# Substitutions in an antibody Fv against a Cyanophyceae anti-sigma factor antagonist

Target, the anti-sigma factor antagonist: MALAQLFGFLGCIMFVPYRIFRPTTRILSSTSAPDILHWVTQSLEANVACLLLDLQDVMFMDSSGLGALVIASKRVSKVGGRLALCSLSGQARMAVEMSSLDTILEIYDTPQDFLQLFSNQDSAPSPHHDGFFS

Starting Fv: VH: EVQLLESGGGLVQPGGSLRLSCAASGFTFSSYAMSWVRQAPGKGLEWVSAINSDGDSTYYADSVKGRFTISRDNSKNTLYLQMNSLRAEDTAVYYCAKSKYFGAQFDFWGQGTLVTVSS VL: DIQMTQSPSSLSASVGDRVTITCRASQSVPFNLNWYQQKPGKAPKLLIYAADSLESGVPSRFSGSGSGTDFTLTISSLQPEDFATYYCQQHFNLPLTFGQGTKVEIK

Computed backbone of the complex, before any changes:
């Protein structure tokens, strides 16, 4: 499949491929943020622009971690994609809310809440489905 | 150089039908989603319909669902809009628009074709 | 549906003025916000995509900012060719929606 065939989809809302990444770090900070940014970049290079970060294992988040999430979201949006977070809890959720980043980051309680984007389309959906899990 | 050229507009009575065409050149047409966007005289922009690159997924604004059909012929580099059961509120300039990337950043537009629906 | 509300609906300005146009989304659209310029009788032209990314060939006096629900287009020093109508547009969810437009007129 030529890479050019994936351009021009309207993000997740048109049954595009998606990826889920679950960082295993307890702390999202300057030392752990590069793994997220690398994964985003690699996914976009593979023409997957519907991305979910499952933050289930992330217990703590500092300003560098918050900044990395904003950078990642912006990179994805620049090509018309969509980056969401899920499973925020504890101090990590508080950090996002106290910085008001919950107004500019797409956040779901669970991976299933994100995946409902593919179930609620009212158009003639494509039978093509390339779901990837990591 | 990317070019999009709409045609097929004209005067039609309510309840009538019209088929718009958009001839594309200067890019690999089959690799991009396309949209129709309309503008009523003196009014703002309204998205009408979109179609993915291979034509197997189509999307419509609620105001046109069931009446309009978007299609494409990638061998002819042409986008179409079949408009049936036309109403006065469908009167507008209709633009063909190309998406830039995955989303709907409309980086190139045609000149538009005028559809007038009146008795 | 995501409603896009621009402010002001129109403004009068002189060449050289700094012009600011705002766009508010009824729900968050992270960075999936574009700005277009339209002159009378012409098709829209993409100026800004991804909230703050300048489209190729667009003068650097244009800039965009914002995220989530609140977005701004700024023209740092208005030029004669900038008298036009400006639209914001979200592409986060279907239906794709535009703001009602902001007409920038000569004073």
């Amino acid at each position: 499949m030529a890479l050019a065939q994936l351009f021009g989809f309207l993000g997740c809302i048109m049954f595009v491929p998606y990826r889920i990444f679950r960082p295993t770090t307890r702390i999202l900070s300057s030392t752990s943020a590069p793994d997220i940014l690398h994964w985003v970049t690699q996914s976009l290079e593979a023409n997957v622009a519907c991305l979910l970060l499952d933050l289930q294992d992330v217990m703590f988040m500092d300003s560098s971690g918050l900044g990395a999430l904003v950078i990642a979201s912006k990179r994805v949006s620049k090509v018309g994609g969509r980056l969401a977070l899920c499973s925020l809890s504890g101090q990590a959720r508080m950090a996002v809310e106290m910085s008001s980043l919950d107004t500019i980051l797409e956040i779901y309680d669970t991976p299933q809440d994100f995946l409902q984007l593919f179930s609620n389309q009212d158009s003639a959906p494509s039978p093509h489905h390339d779901g990837f899990f990591s | 150089e990317v070019q999009l050229l709409e045609s097929g507009g004209g005067l039609v009575q309510p309840g009538g039908s019209l088929r718009l065409s958009c001839a594309a050149s200067g890019f690999t047409f089959s690799s991009y989603a396309m949209s129709w966007v309309r503008q009523a005289p003196g009014k703002g922009l309204e998205w009408v319909s979109a179609i993915n690159s291979d034509g197997d997924s189509t999307y419509y604004a609620d105001s046109v669902k069931g009446r309009f059909t978007i299609s494409r012929d990638n061998s002819k580099n042409t986008l179409y809009l079949q408009m049936n059961s036309l109403r006065a509120e469908d009167t507008a300039v209709y633009y063909c628009a190309k998406s830039k990337y995955f989303g709907a950043q409309f980086d190139f537009w045609g000149q538009g074709t005028l559809v007038t629906v009146s008795s | 549906d995501i409603q896009m509300t621009q402010s002001p609906s129109s403004l009068s300005a002189s060449v050289g003025d700094r012009v600011t146009i705002t766009c508010r989304a009824s729900q968050s659209v992270p960075f999936n916000l574009n700005w277009y310029q339209q002159k009378p009788g012409k098709a829209p032209k993409l100026l800004i995509y991804a909230a703050d990314s300048l489209e190729s060939g667009v003068p650097s006096r244009f800039s965009g900012s914002g995220s989530g629900t609140d977005f701004t287009l700024t023209i740092s020093s208005l030029q004669p060719e900038d008298f036009a109508t400006y639209y914001c547009q979200q592409h986060f969810n279907l239906p794709l929606t535009f703001g009602q437009g902001t007409k920038v007129e000569i004073k």

The site spans the target's N-terminal loop, the helix carrying K74 and S77, and the stretch from V79 to R82, with T103 to E106 alongside. Heavy F102 lies against target N47, A49, V79 and G80, while the light chain covers the helix and R82. Numbering is sequential within each chain.

All structures and effects on binding are computed from a model of the interface, and none is measured. Each trial is compared with the working design, the best so far, and only improvements carry forward.

## Trial 1: heavy Y32I and heavy G103T

This variant is predicted to be strongly destabilizing for binding, and has no reliable placement on the target. Heavy Y32 has no steady contact to lose, whereas heavy G103 grazes target F9, L10, V79 and G80. A branched threonine may crowd that spot, though the two effects cannot be separated here.

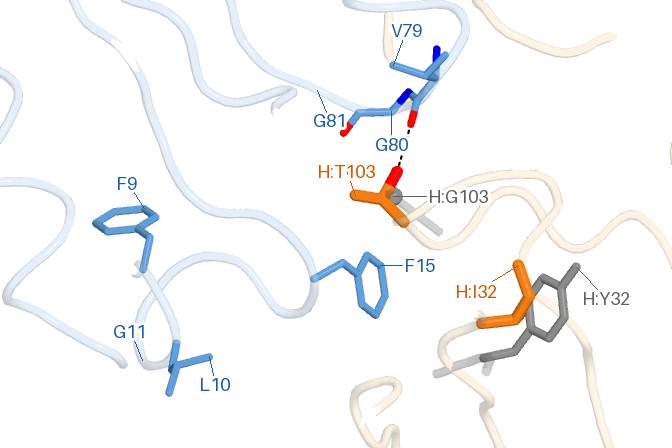
Heavy G103T and Y32I near target F9, L10 and V79, with old side chains gray, new ones orange and target residues blue. Here and below, any dashes link polar atoms that lie close in one sampled model; the text counts only contacts that most of the models share.

## Trial 2: heavy Y59G and light D52Y

Against the target, this pair is modelled as highly unfavorable, leaving the binding position uncertain. Glycine removes the heavy Y59 ring that rests on target M14, and tyrosine removes the charge that pairs light D52 with target K74. Either loss could be responsible.

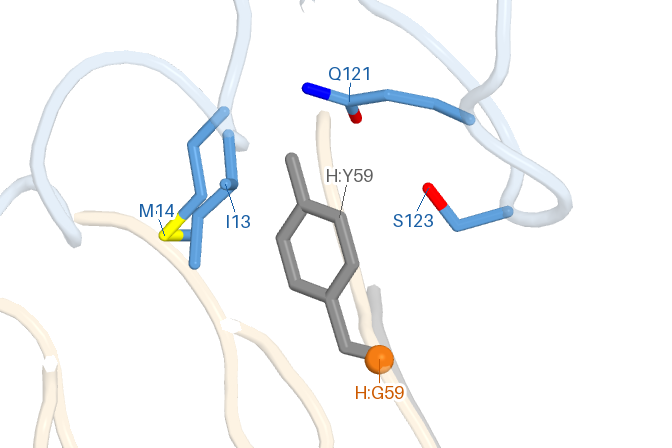
Heavy Y59G, laid onto the earlier design's pose, with target I13 and M14.

## Trial 3: heavy S99V and light F92E

Together these substitutions sharply decrease predicted affinity, and no convincing complex forms. Heavy S99 has no lasting contact, but light F92 lies against target R82 and E106 and hydrogen-bonds to R82 through its backbone. Glutamate gives up the ring and may repel E106, although heavy S99V could also contribute.

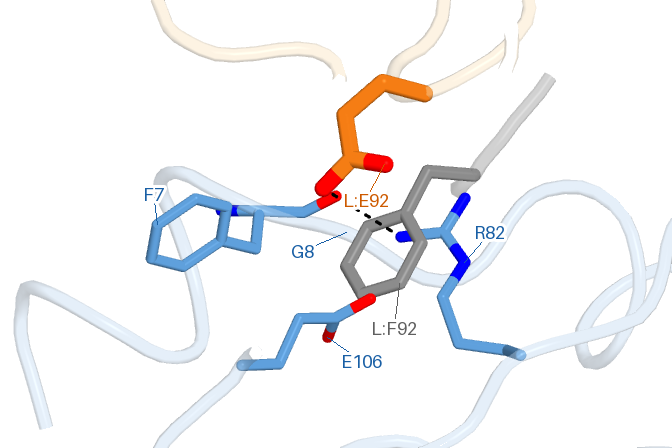
Light F92E with target R82 and E106.

## Trial 4: heavy G103S

By the model's reckoning, heavy G103S is a weaker binder than the working design. The glycine skims target F9, L10, V79 and G80, and with serine the model cannot settle on a pose. Even a small side chain seems unwelcome, perhaps because space is tight or CDR-H3 needs glycine's backbone freedom.

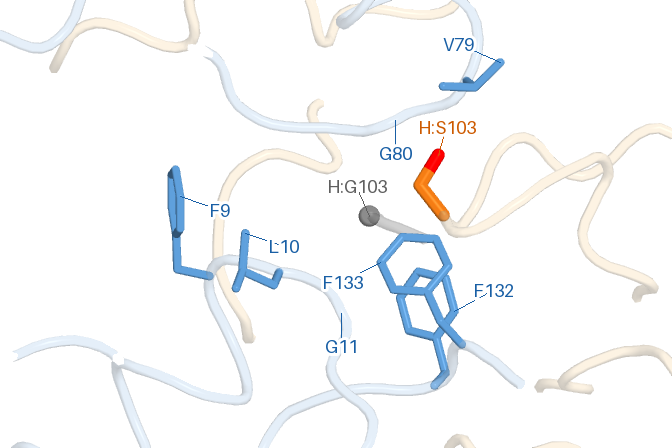
Heavy G103S with target F9, L10, V79 and G80.

## Trial 5: light D52S

What light D52S produces is much weaker predicted binding, with no dependable pose. Serine cannot replace the aspartate's salt bridge to target K74. Both replacements tried here remove the negative charge, which suggests that this pairing helps anchor the light chain.

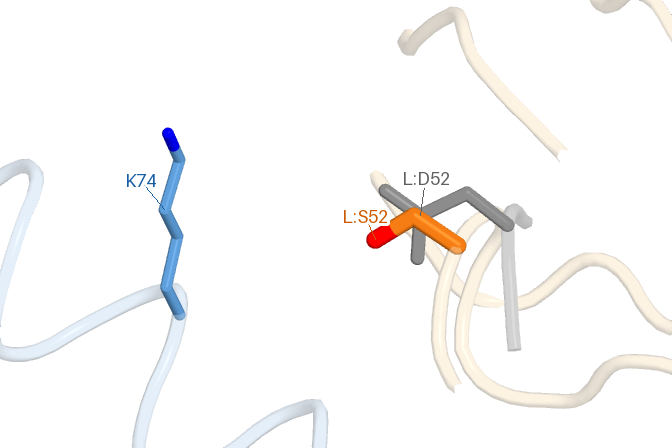
Light D52S with target K74.

## Trial 6: heavy F102Q and light S28M

With both substitutions made, recognition of the target is expected to improve, and they enter the working design. Heavy Q102 hydrogen-bonds to target N47, replacing phenylalanine's broad packing and its backbone bonds to target L10 and V79. In CDR-L1, light M28 trades serine's bond to the target T103 backbone for packing against I104, L105 and E106.

The Fv shifts, and light F31 leaves target S77. Methionine's long nonpolar side chain may outweigh these losses, but this trial isolates neither substitution.

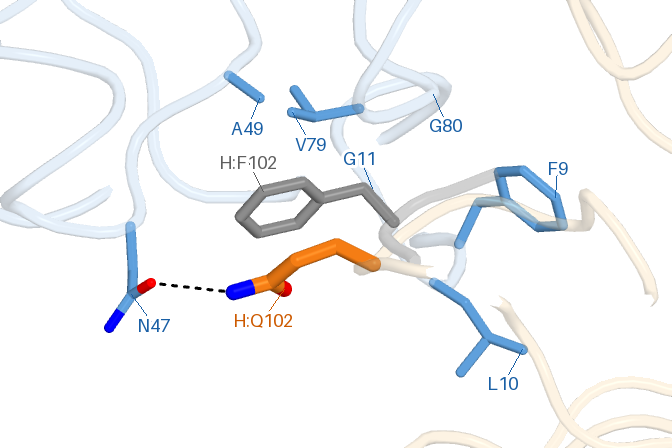
Heavy F102Q with target L10, N47, A49 and V79.

## Trial 7: heavy Q102N

The computed verdict on heavy Q102N is roughly neutral for binding, so glutamine stays. The shorter amide loses the hydrogen bond to target N47 and, in a shifted pose, only brushes Q5, F7, G8 and F9. That bond apparently contributes little.

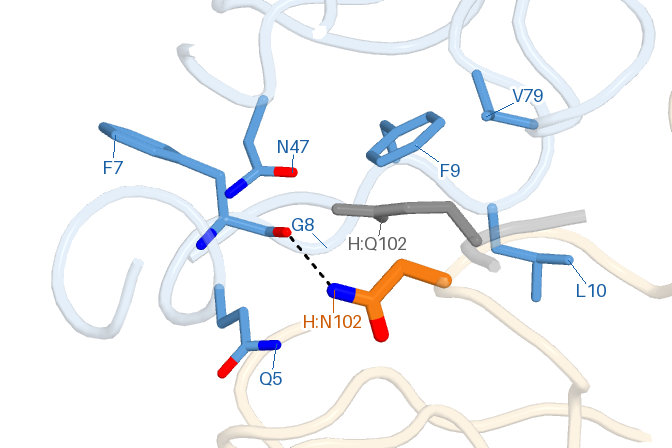
Heavy Q102N with target F7, G8, F9 and N47.

## Trial 8: heavy Q102F and light N32Q

This pair is predicted to be favorable, and both substitutions carry forward. The restored heavy F102 exchanges the hydrogen bond to target N47 for packing on N47, A49 and V79, plus a backbone bond to V79. Light Q32 drops asparagine's hydrogen bond to target S77 but still rests against it and bonds to the G81 backbone.

As the pose moves, light F92 gains a backbone bond to target R82 and light M28 loses target E106. The ring plausibly suits this largely nonpolar patch, but the gain cannot be assigned to either substitution alone.

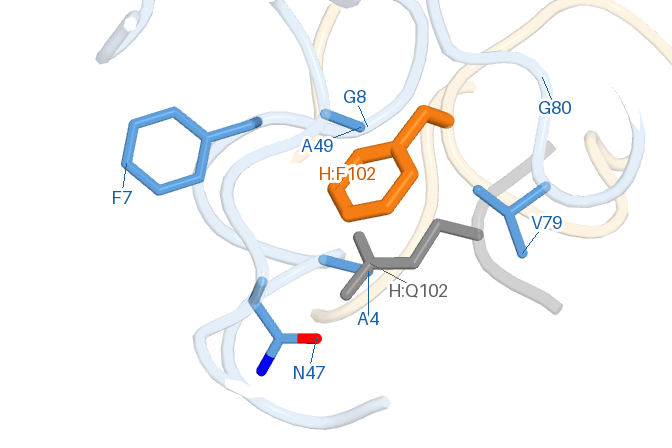
Heavy Q102F with target N47, A49 and V79.

## Trial 9: light M28S

Reverting light M28 to serine decreases predicted affinity. The pose shifts, and packing along target T103, I104 and L105 gives way to a hydrogen bond with the T103 backbone. This isolated reversal supports methionine, probably because it covers nonpolar surface beyond serine's reach.

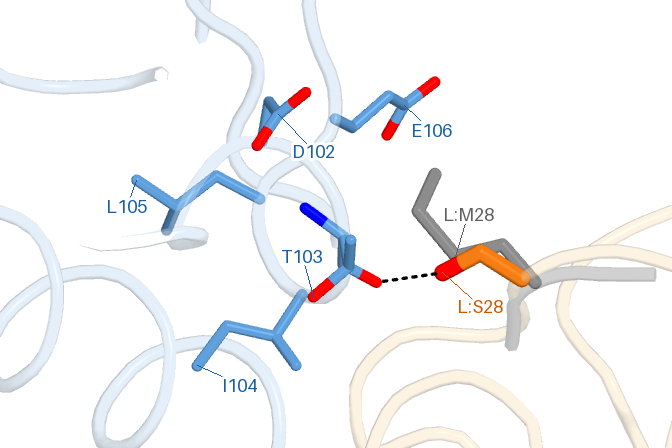
Light M28S with target T103, I104 and L105.

## Trial 10: light Q32K

In the model, light Q32K binds more weakly than the working design. Lysine keeps the bond to the target G81 backbone and hydrogen-bonds to S77, which light P30 and F31 now also reach. However, the Fv moves and heavy Y59 loses target M14. The local contacts do not explain the decline; a positive charge near target R82 may be a liability.

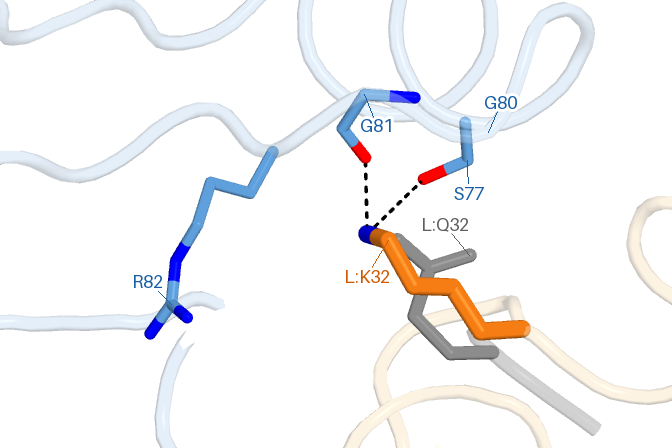
Light Q32K with target S77, G81 and R82.

## Trial 11: light F31I

Light F31I yields far weaker modelled binding. The phenylalanine lies across target S73 and K74, whereas isoleucine contacts S77 instead, and light M28 loses target I104 and L105. The flat ring may both cover the helix and hold CDR-L1 in place, which nonpolar character alone seems unable to do.

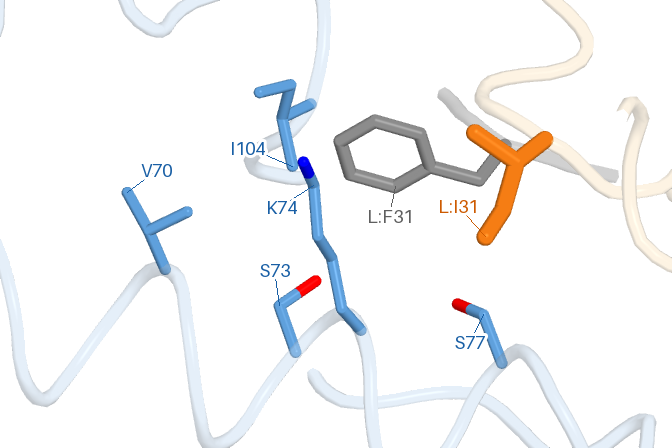
Light F31I with target S73, K74 and S77.

## Trial 12: heavy Y32S

Should heavy Y32S be made, recognition is expected to continue about as before, so it is not adopted. The pose shifts, but neither side chain holds a steady target contact, which probably explains the tolerance at this stage.

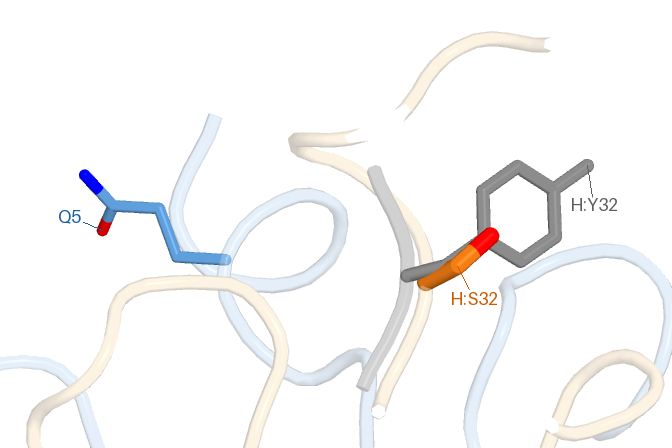
Heavy Y32S with target Q5.

## Trial 13: heavy Y59H

Heavy Y59H is computed to be about neutral for binding, and tyrosine stays. Tyrosine rests on target L10 and M14, while histidine finds F9 in an altered pose. One ring contact may compensate for another along this hydrophobic loop.

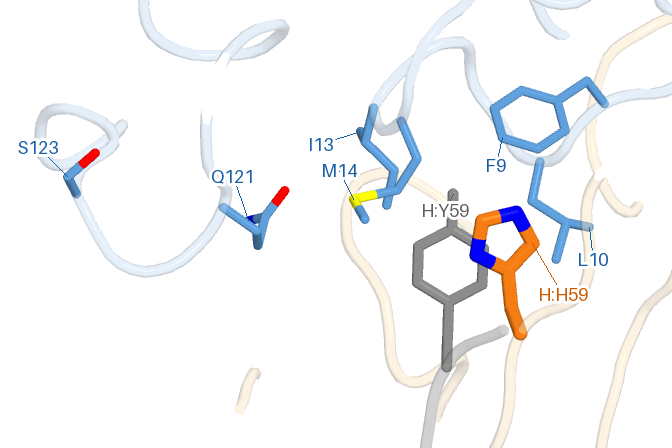
Heavy Y59H with target F9, L10 and M14.

## Trial 14: heavy K100V and heavy F102N

The prediction for this pair is strongly unfavorable. Heavy K100 has no steady contact, and valine only grazes target V79. Heavy N102 gives up the packing on target N47, A49 and V79 and the V79 backbone bond, meeting F133 instead, while the shifted Fv loses heavy Y59's contact with target M14.

Losing the ring may hurt, but earlier designs tolerate amides at heavy 102, so heavy K100V or the combination may matter too.

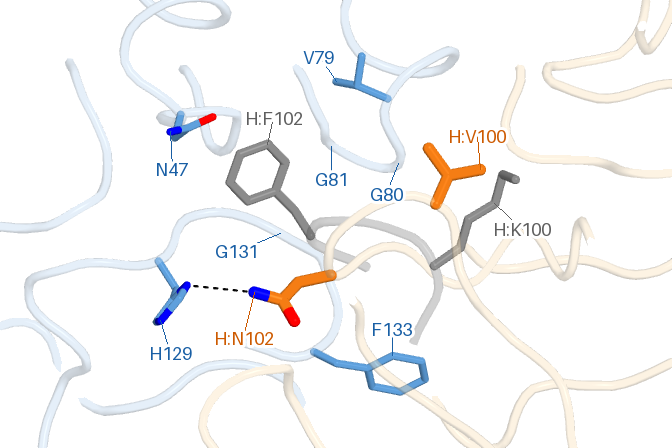
Heavy F102N and K100V with target N47, V79 and F133.

## Trial 15: heavy G103Q and light L96M

These substitutions greatly decrease predicted affinity and leave the complex poorly defined. Light L96 has no regular target contact, while heavy G103 sits just against target V79 and G80. Crowding by glutamine would fit the serine and threonine results, though light L96M is not tested alone.

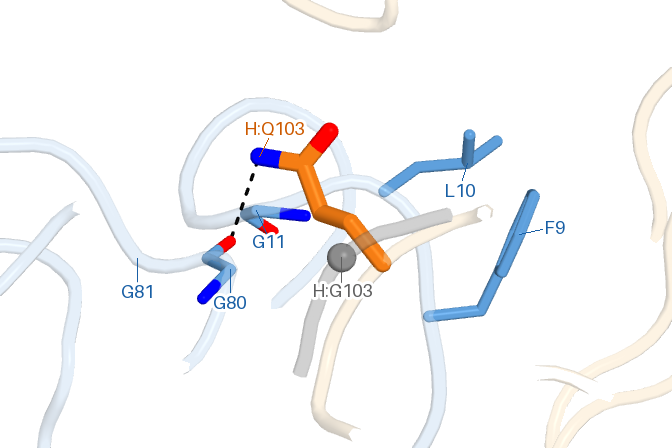
Heavy G103Q with target F9, L10 and G80.

## Trial 16: light S53Y

The model rates light S53Y about as good a binder as the working design, and it is not kept. Serine scarcely reaches target K78, whereas tyrosine lies against it. The pose adjusts and light A50 loses K78, so the ring seems to replace a contact rather than add one.

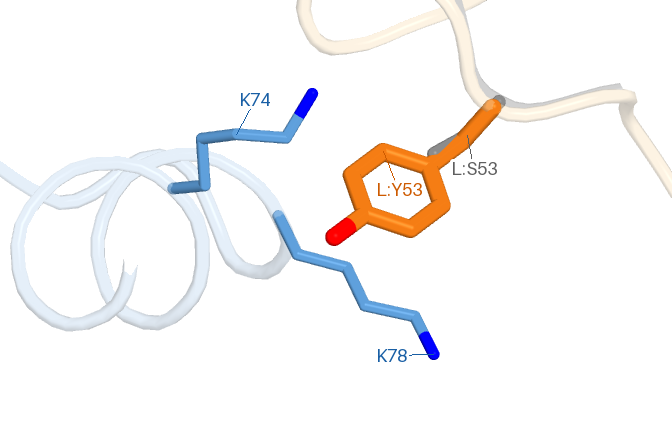
Light S53Y with target K74 and K78.

## Trial 17: heavy S53Y

Heavy S53Y gives tighter predicted binding and joins the working design. This CDR-H2 serine has no steady contact by now, but tyrosine lies along target L6, G8 and F9 and forms a backbone bond with G8.

In the new pose, heavy Y32 and Y101 both reach target F7 and heavy G103 makes a backbone bond with target F9, while light P30 loses target I104. The ring appears to help gather the hydrophobic N-terminal loop against the heavy chain.

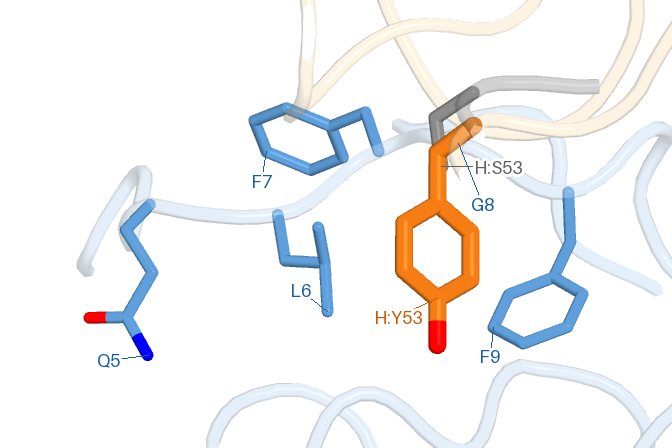
Heavy S53Y with target L6, F7, G8 and F9.

## The final design

The best design carries heavy S53Y, light S28M and light N32Q, with heavy 102 back at phenylalanine. It is predicted to bind far better than the starting Fv, with a confidently modelled interface.

Final Fv: VH: EVQLLESGGGLVQPGGSLRLSCAASGFTFSSYAMSWVRQAPGKGLEWVSAINYDGDSTYYADSVKGRFTISRDNSKNTLYLQMNSLRAEDTAVYYCAKSKYFGAQFDFWGQGTLVTVSS VL: DIQMTQSPSSLSASVGDRVTITCRASQMVPFQLNWYQQKPGKAPKLLIYAADSLESGVPSRFSGSGSGTDFTLTISSLQPEDFATYYCQQHFNLPLTFGQGTKVEIK

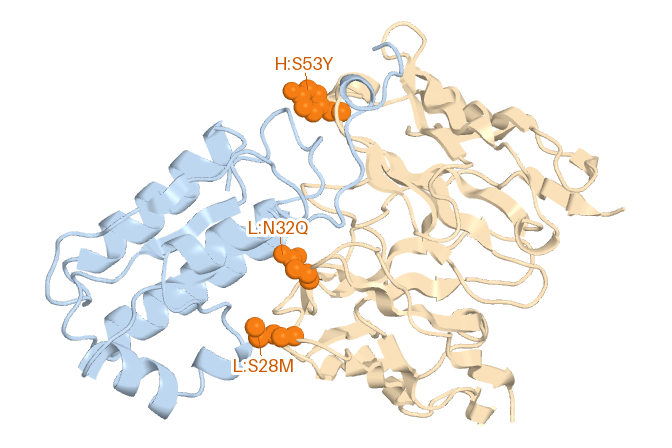
The final complex, with the target pale blue, the binder pale orange and side chains that differ from the start as orange spheres.

## What the target wants

On the heavy chain, the predictions favor rings along the target's hydrophobic N-terminal loop: tyrosine at heavy 53 for L6 to F9, and tyrosine or histidine at heavy 59. Heavy F102 spans target F7, F9, N47, A49 and V79, although its benefit is never isolated. Glycine is favored at heavy 103, close against the target backbone.

On the light chain, they favor methionine at 28 beside target L105, phenylalanine at 31 on the helix, and aspartate at 52 opposite target K74. Light Q32 offers a neutral amide to the target G81 backbone, and light F92 covers target R82 and E106, though it is only tested in a pair.

The predictions argue against adding a side chain at heavy 103, removing the charge at light 52, or placing serine at light 28, isoleucine at light 31 or lysine at light 32.